# Mutating a minibinder against a YdhG-like domain-containing protein

The target, a YdhG-like domain-containing protein, had the sequence: MVGKLDSLTFAKKINMRKENFFQPTTSMPTTVDEYLATLPGDVRDALEKLRRTIKSIVPGAEERIAYRIPIFRLERDLVGFSAQRNPQKRLCSFYTMSPPLVKAMKKDLQNYRVSGATIHFIPEKPLPAALVKKIVRARVKELSVKARKYKS

The starting minibinder, 91 residues long, was: MSDEELLKKVLTEEEFEEFKRLMNGSEKDKAKAIKLLIKAVREKNLGLGIGIHAFDLIMELVFEQASPSMELVKELSKELEKFLKAKKKQQ

A model of the two together, with the target as the first chain:
Amino acid sequence: MVGKLDSLTFAKKINMRKENFFQPTTSMPTTVDEYLATLPGDVRDALEKLRRTIKSIVPGAEERIAYRIPIFRLERDLVGFSAQRNPQKRLCSFYTMSPPLVKAMKKDLQNYRVSGATIHFIPEKPLPAALVKKIVRARVKELSVKARKYKS
Amino acid sequence: MSDEELLKKVLTEEEFEEFKRLMNGSEKDKAKAIKLLIKAVREKNLGLGIGIHAFDLIMELVFEQASPSMELVKELSKELEKFLKAKKKQQ
């Protein structure tokens, strides 16, 4: 009796997994809200949290879709984020867009998965708000220094 | 669709093996792998869905480089727009 129920449950899990498999969209979202609406709930919620933290530091920054991903912009591109294309990995990316910043923050980032200027996380282990704020503040400082350099 | 499945639809078997070898190498090798994939996307008549996914994969790989080229990202964004316009005419 026990093995019969396990067999049926297994077959249902396989079918539901196949039917519920999130497929990458071919649509072209034009807003950050549209982009986030295409994502699985847990990934969407994690990226919404990241988005809110960034907004808290730079409420005047423009949110837009550029390069097919959400980008925050202050005269120039500041930071961005996305879900990895393979939804099965449930991997989120925070784009600092600054290799020098990542290098300078090596100690702060030593326990995080980093690829170039990009920091990865999963929904269950979001980036701490303090870390995100530190990165965003550093990027703002970088861009203001560059602006002063060229204004002269 | 997995990145491996996508790459096999975009690249020949020989190109796919070379792409994998390059991606396991230095940062310079990874840049060559990205260029190989860009060349394939430019030269092959990809369908709408595969093309969009290929451009997205390329942009993701560029953003993950040690020194991402924003000039390349902007160029690829323009090429994607051109690709989409061409596919709209075919619909």

The target site comprised loop residues, including T26, M28, Y67, R68, Q84, R85 and S115 to A117, alongside strand residues such as I69, Y95, T118 and H120. The binder faced it mainly with helices 4 and 5. All structures and outcomes here were predicted by models, and none was tested experimentally.

## Design 1

S67L mutated a binder loop serine that only grazed target P99. With leucine introduced, the prediction was for impaired binding. The variant could not be placed reliably, so no contacts explained the loss. Perhaps the loop suited a small polar residue better.

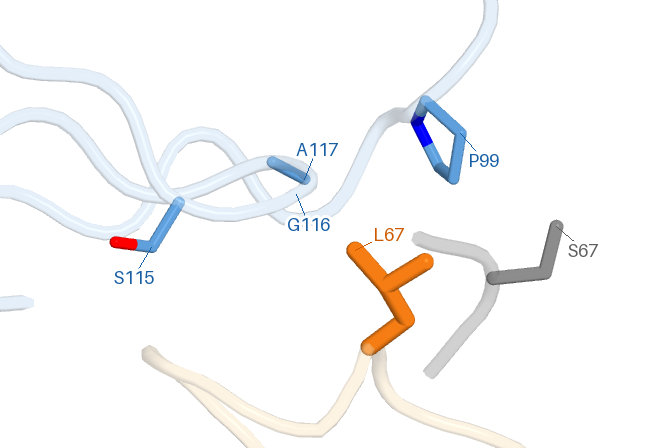
S67L is overlaid on the earlier pose near target P99 and S115 to A117, with the old side chain gray, the new one orange and target residues blue. Dashes in these pictures mark polar contacts in a single prediction; the discussion ignores those that don't recur across predictions.

## Design 2

G49H added a side chain in helix 4, where glycine had made no consistent target contact. The change was predicted to be roughly neutral. Histidine found no lasting partner either, which probably explained the tolerance, although binder E64 lost contact with target H120. The starting design remained the running best.

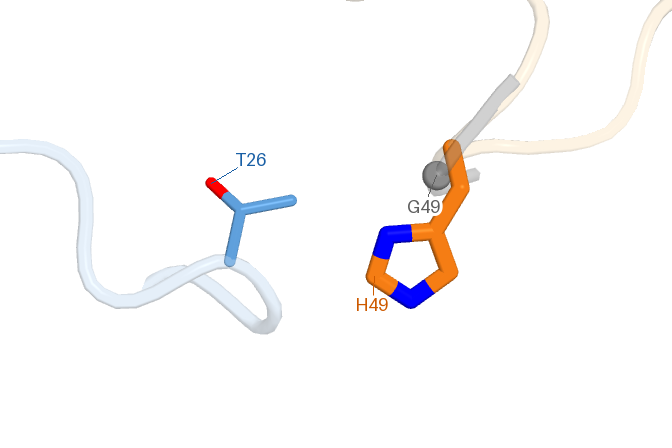
G49H is shown near target T26.

## Design 3

L57I replaced a helix 4 leucine that rested against target R85. Predicted binding went down sharply, and no dependable pose emerged. Isoleucine branches closer to the backbone than leucine and may have fitted the helix less well.

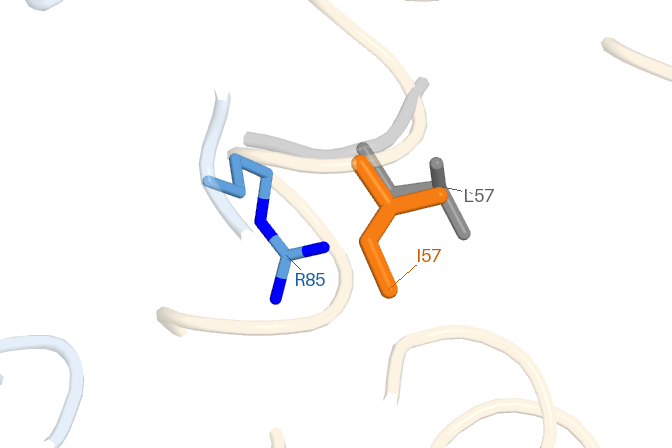
L57I is overlaid on the earlier pose beside target R85.

## Design 4

This design combined H53W, L57Q, E64N and A66N. Binder H53 had touched target P24, L57 had met R85, E64 had lain against S115 and H120, and A66 had brushed P99 and G116. Predicted binding trailed far behind that of the running best. With the placement uncertain and the mutations made together, none could be singled out.

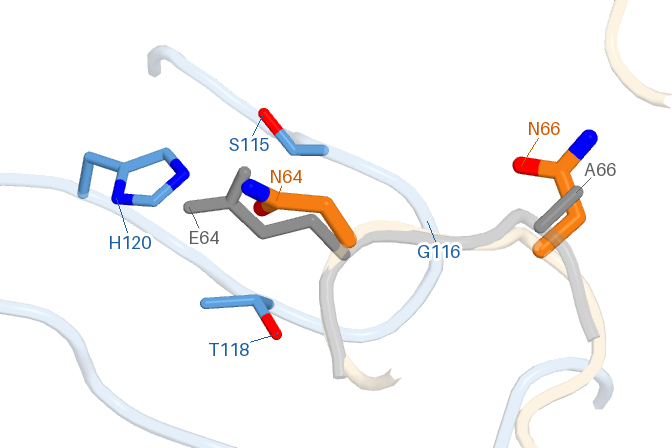
E64N and A66N are overlaid on the earlier pose near target S115, G116, T118 and H120.

## Design 5

D3L exchanged a helix 1 aspartate that formed a salt bridge with target R85. The computed verdict was strongly destabilizing for binding. No reliable complex was obtained, but leucine cannot pair with a positive charge, so losing the salt bridge was a plausible cause.

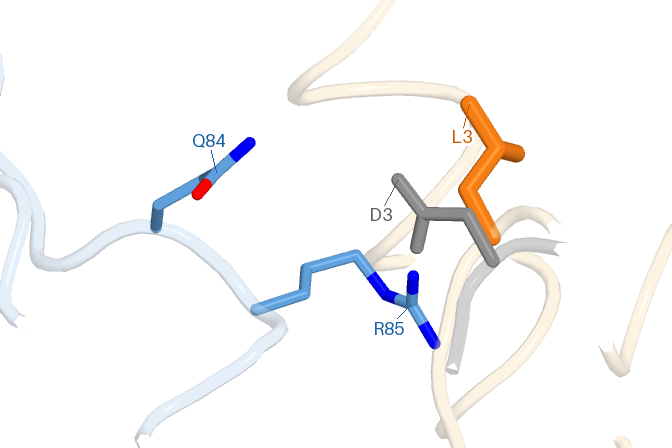
D3L is overlaid on the earlier pose near target Q84 and R85.

## Design 6

M59R altered a helix 4 methionine that lay against target Y67. With arginine in place, the prediction was for greatly improved binding, and this became the running best.

R59 kept the Y67 contact, reached target I69 and hydrogen-bonded to the Y67 backbone. Arginine probably suited the spot because it combines a long nonpolar stem with a hydrogen-bond donor at its tip. The binder also shifted, bringing its M1 and L6 to target R85 and its L76 to Y67. In exchange, binder L57, F63 and M70 lost contact with target R85, I69 and Y67, respectively.

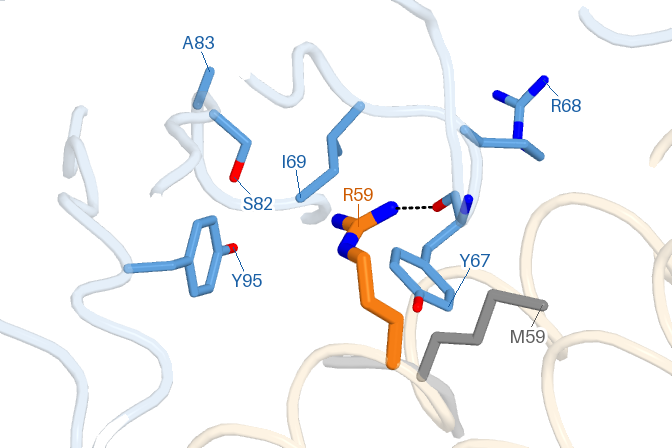
M59R is shown among target Y67, R68, I69, S82, A83 and Y95.

## Design 7

D3N, G49A, E60L and L80Q were introduced together. Binder D3 had formed salt bridges with target R85 and K89, while G49 had no regular partner. Binder E60 had touched target Q84 and R85 and hydrogen-bonded to the R85 backbone, and L80 had rested on Y67 and R68.

The model marked this as probably a much worse binder and gave no trustworthy pose. Removing acidic groups near target R85 may have contributed, but the effects could not be separated.

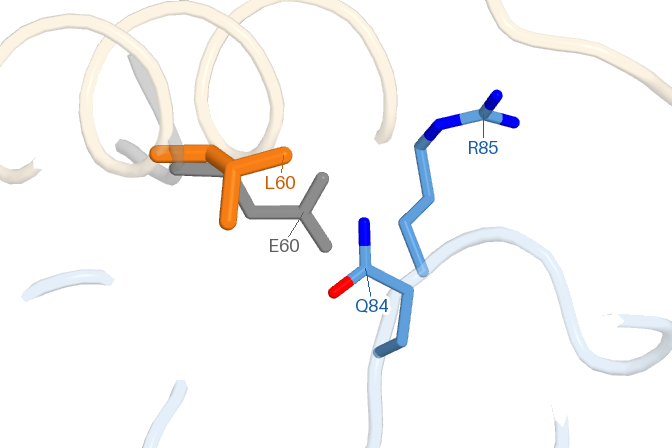
E60L is overlaid on the earlier pose near target Q84 and R85.

## Design 8

R59Y replaced the binder arginine that contacted target Y67 and I69 and bonded to the Y67 backbone. Predicted binding fell steeply, leaving the pose unresolved. Although tyrosine can donate a hydrogen bond, its rigid ring probably could not reproduce the arginine's geometry.

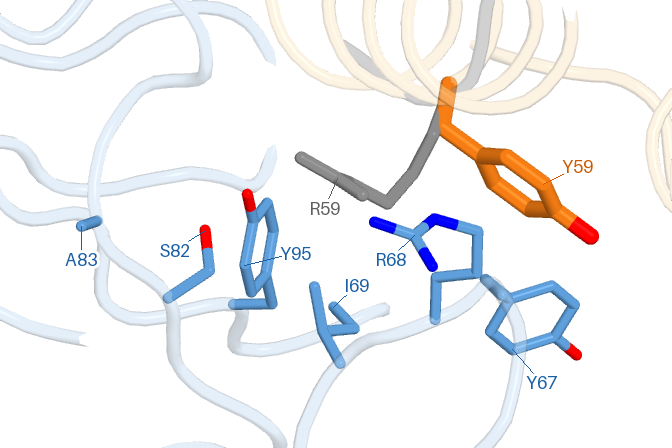
R59Y is overlaid on the earlier pose near target Y67, R68, I69 and Y95.

## Design 9

E60T shortened the helix 4 residue that touched target Q84 and R85 and bonded to the R85 backbone. Predicted binding trailed that of the running best.

Threonine still hydrogen-bonded to target R85, and binder H53 and L57 regained contact with target P24 and R85, respectively. However, the M1 and H53 hydrogen bonds to R85 disappeared, as did the L6 contact. Glutamate's length or charge may have helped organize the binder around that arginine.

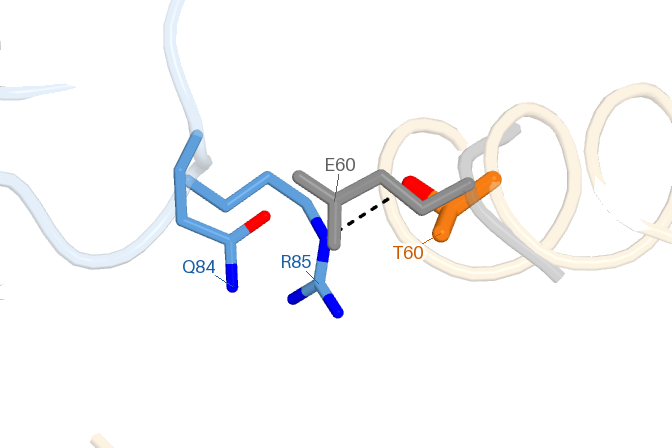
E60T is shown near target Q84 and R85.

## Design 10

This design combined E13K, H53D, Q65R and S77A. Binder E13 had no steady partner, and H53 had hydrogen-bonded to target R85. Binder Q65 had skimmed target G116 and A117, and S77 had skimmed Y67. The computed verdict was stabilizing for binding, and all four mutations passed into the running best.

D53 lay against target R85 and formed a salt bridge with it, while A77 settled against Y67. Binder F63 gained a backbone-to-backbone hydrogen bond with target A117, but K13 and R65 made no lasting contact. The charge pair and the small nonpolar contact were both plausible contributors, though neither was tested alone.

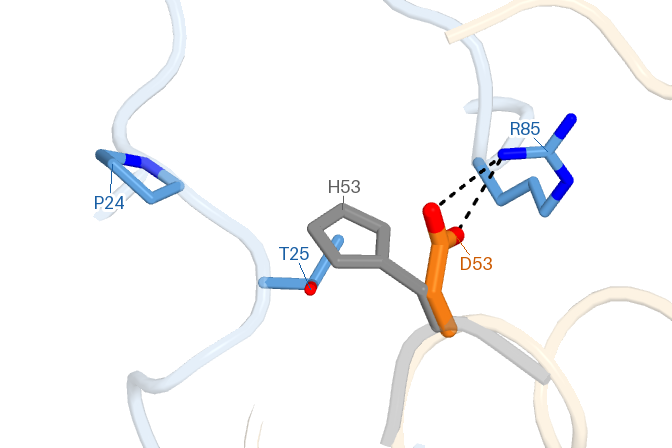
H53D is shown near target P24, T25 and R85.

## Design 11

L80D mutated a helix 5 leucine that rested on target Y67 and R68. With aspartate there, the prediction was for severely impaired binding.

D80 touched target Y67 and bonded to its backbone but left R68. Binder F55 moved against both, and binder R59 came close to the like charge of R68. The binder also lost the D53 salt bridge to target R85, the E64 hydrogen bond to Q84 and the V73 contact with Y67. A new polar bond apparently could not replace leucine's nonpolar surface.

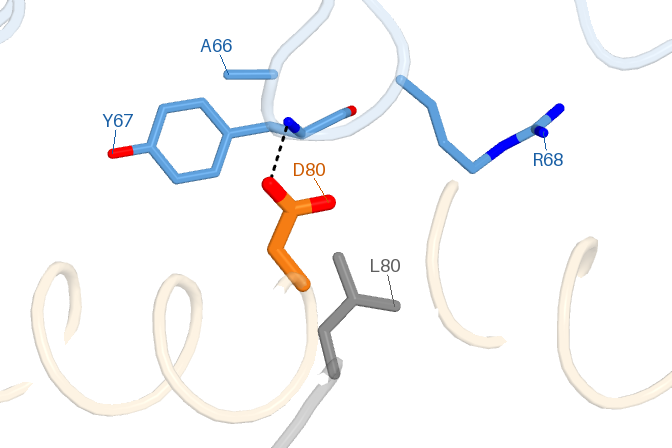
L80D is shown beside target A66, Y67 and R68.

## Design 12

E60S trimmed the binder glutamate that lay against target R85 and bonded to its backbone. The model marked the variant as probably a worse binder. Serine held no consistent contact, and the pose shifted. Binder M1 and L6 left target R85, and E64 lost its bond to Q84. As with threonine, a short, neutral side chain seemed unable to maintain this arrangement.

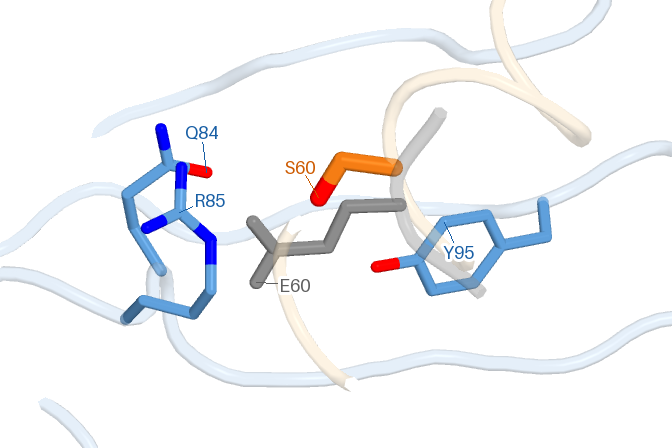
E60S is shown near target Q84, R85 and Y95.

## Design 13

I52T, D56E, E60K and E64D all lay in helix 4. Binder I52 had touched target M28 and R68, D56 had touched R85 and formed a salt bridge with R68, and E60 had bonded to the R85 backbone. Binder E64 had hydrogen-bonded to target Q84 and, through its backbone, to G116, while contacting T118 and H120.

Predicted binding dropped sharply, and no convincing pose was found. Lysine near target R85 may have been repelled, but the other mutations could equally have mattered.

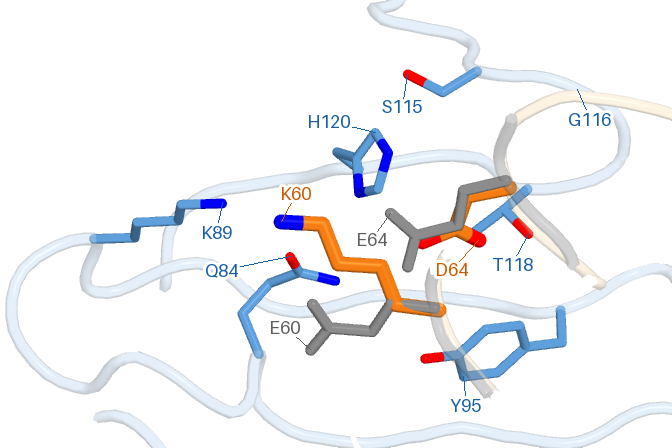
E64D and E60K are overlaid on the earlier pose near target Q84, K89, Y95, G116, T118 and H120.

## Design 14

R59F substituted phenylalanine for the binder arginine that met target Y67 and I69 and bonded to the Y67 backbone. Predicted binding fell far short of that of the running best.

The ring touched target Y67 and R68 but could not make the hydrogen bond. In the shifted pose, binder E60 formed a salt bridge with target R85, F63 met I69 and M70 met Y67, while M1 and L6 left R85 and I52 left R68. Taken with methionine and tyrosine, this suggested that position 59 needed both flexibility and a donor.

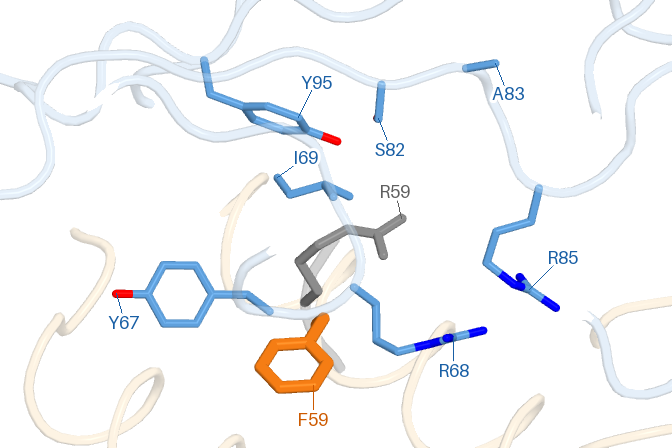
R59F is shown among target Y67, R68, I69, R85 and Y95.

## Design 15

F63M replaced a helix 4 ring that nestled against target Y67, Y95 and M97, with backbone hydrogen bonds to A117 and T118. The computed verdict was destabilizing for binding.

Methionine kept only the Y95 contact and the T118 bond. Binder E60 gained contact with target Q84, and binder R59 approached the positive charge of target R68. The broad aromatic ring probably covered this hydrophobic patch better than a slender chain.

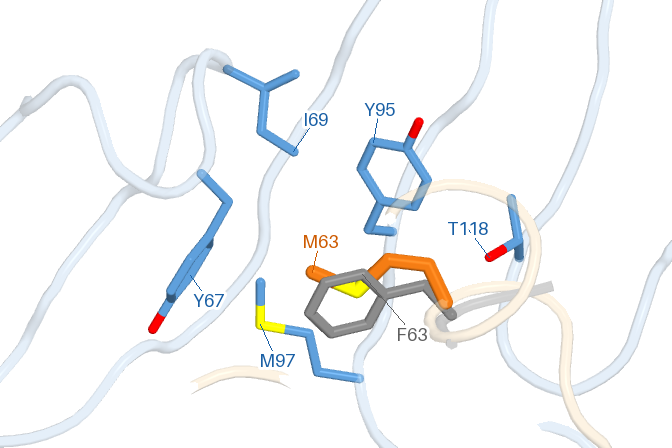
F63M is shown among target Y67, I69, Y95, M97 and T118.

## Design 16

This design combined S2L, L57N, E64D and L80M. The binder's S2 backbone had bonded to target R85, which L57 only grazed. Binder E64 had engaged target Q84, G116, T118 and H120, and L80 had rested on Y67 and R68. With these mutations introduced, the prediction was for greatly impaired binding.

L2 only brushed target K89, N57 had no steady partner, D64 touched S115 instead, and M80 retained just R68. The binder shifted, with L48, I52 and L84 meeting target T26, P24 and M28, while M1, D3 and L6 released R85. That release may have been costly, but it could not be traced to one mutation.

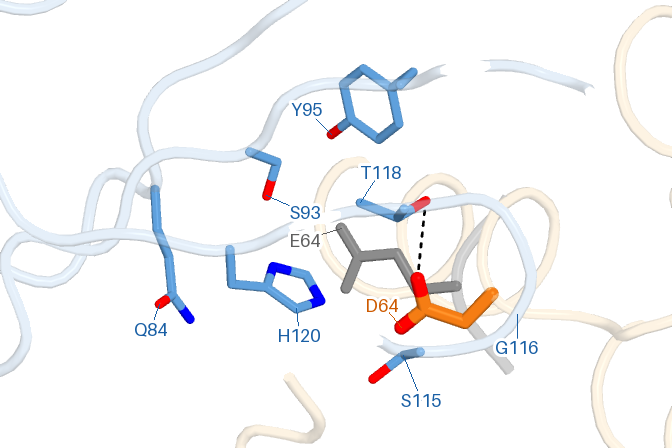
E64D is shown near target Q84, S115, G116, T118 and H120.

## What the predictions favored

The best overall was design 10, carrying E13K, H53D, M59R, Q65R and S77A. Its interface was modelled with confidence, and it was predicted to bind far better than the start.

Its sequence was: MSDEELLKKVLTKEEFEEFKRLMNGSEKDKAKAIKLLIKAVREKNLGLGIGIDAFDLIRELVFERASPSMELVKELAKELEKFLKAKKKQQ

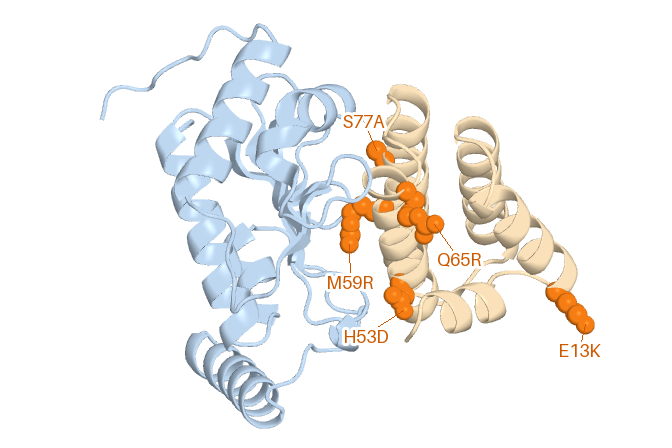
The final complex is shown with the target pale blue, the binder pale orange and side chains differing from the start as orange spheres.

Around target R85, the predictions favored acidic binder residues: aspartate at 3 and long-reaching glutamate at 60. Binder D53 and D56 formed salt bridges with target R85 and R68, respectively, though neither was tested alone.

Around target Y67, they favored a flexible donor, arginine, at 59, an aromatic ring at 63 and leucine at 80, accompanied by nonpolar V73, L76 and A77. Binder E64 engaged target Q84 and H120, but was only ever mutated alongside other residues.

The predictions argued against leucine at binder positions 3 and 67, isoleucine at 57, aromatic rings at 59, short neutral side chains at 60, methionine at 63 and aspartate at 80.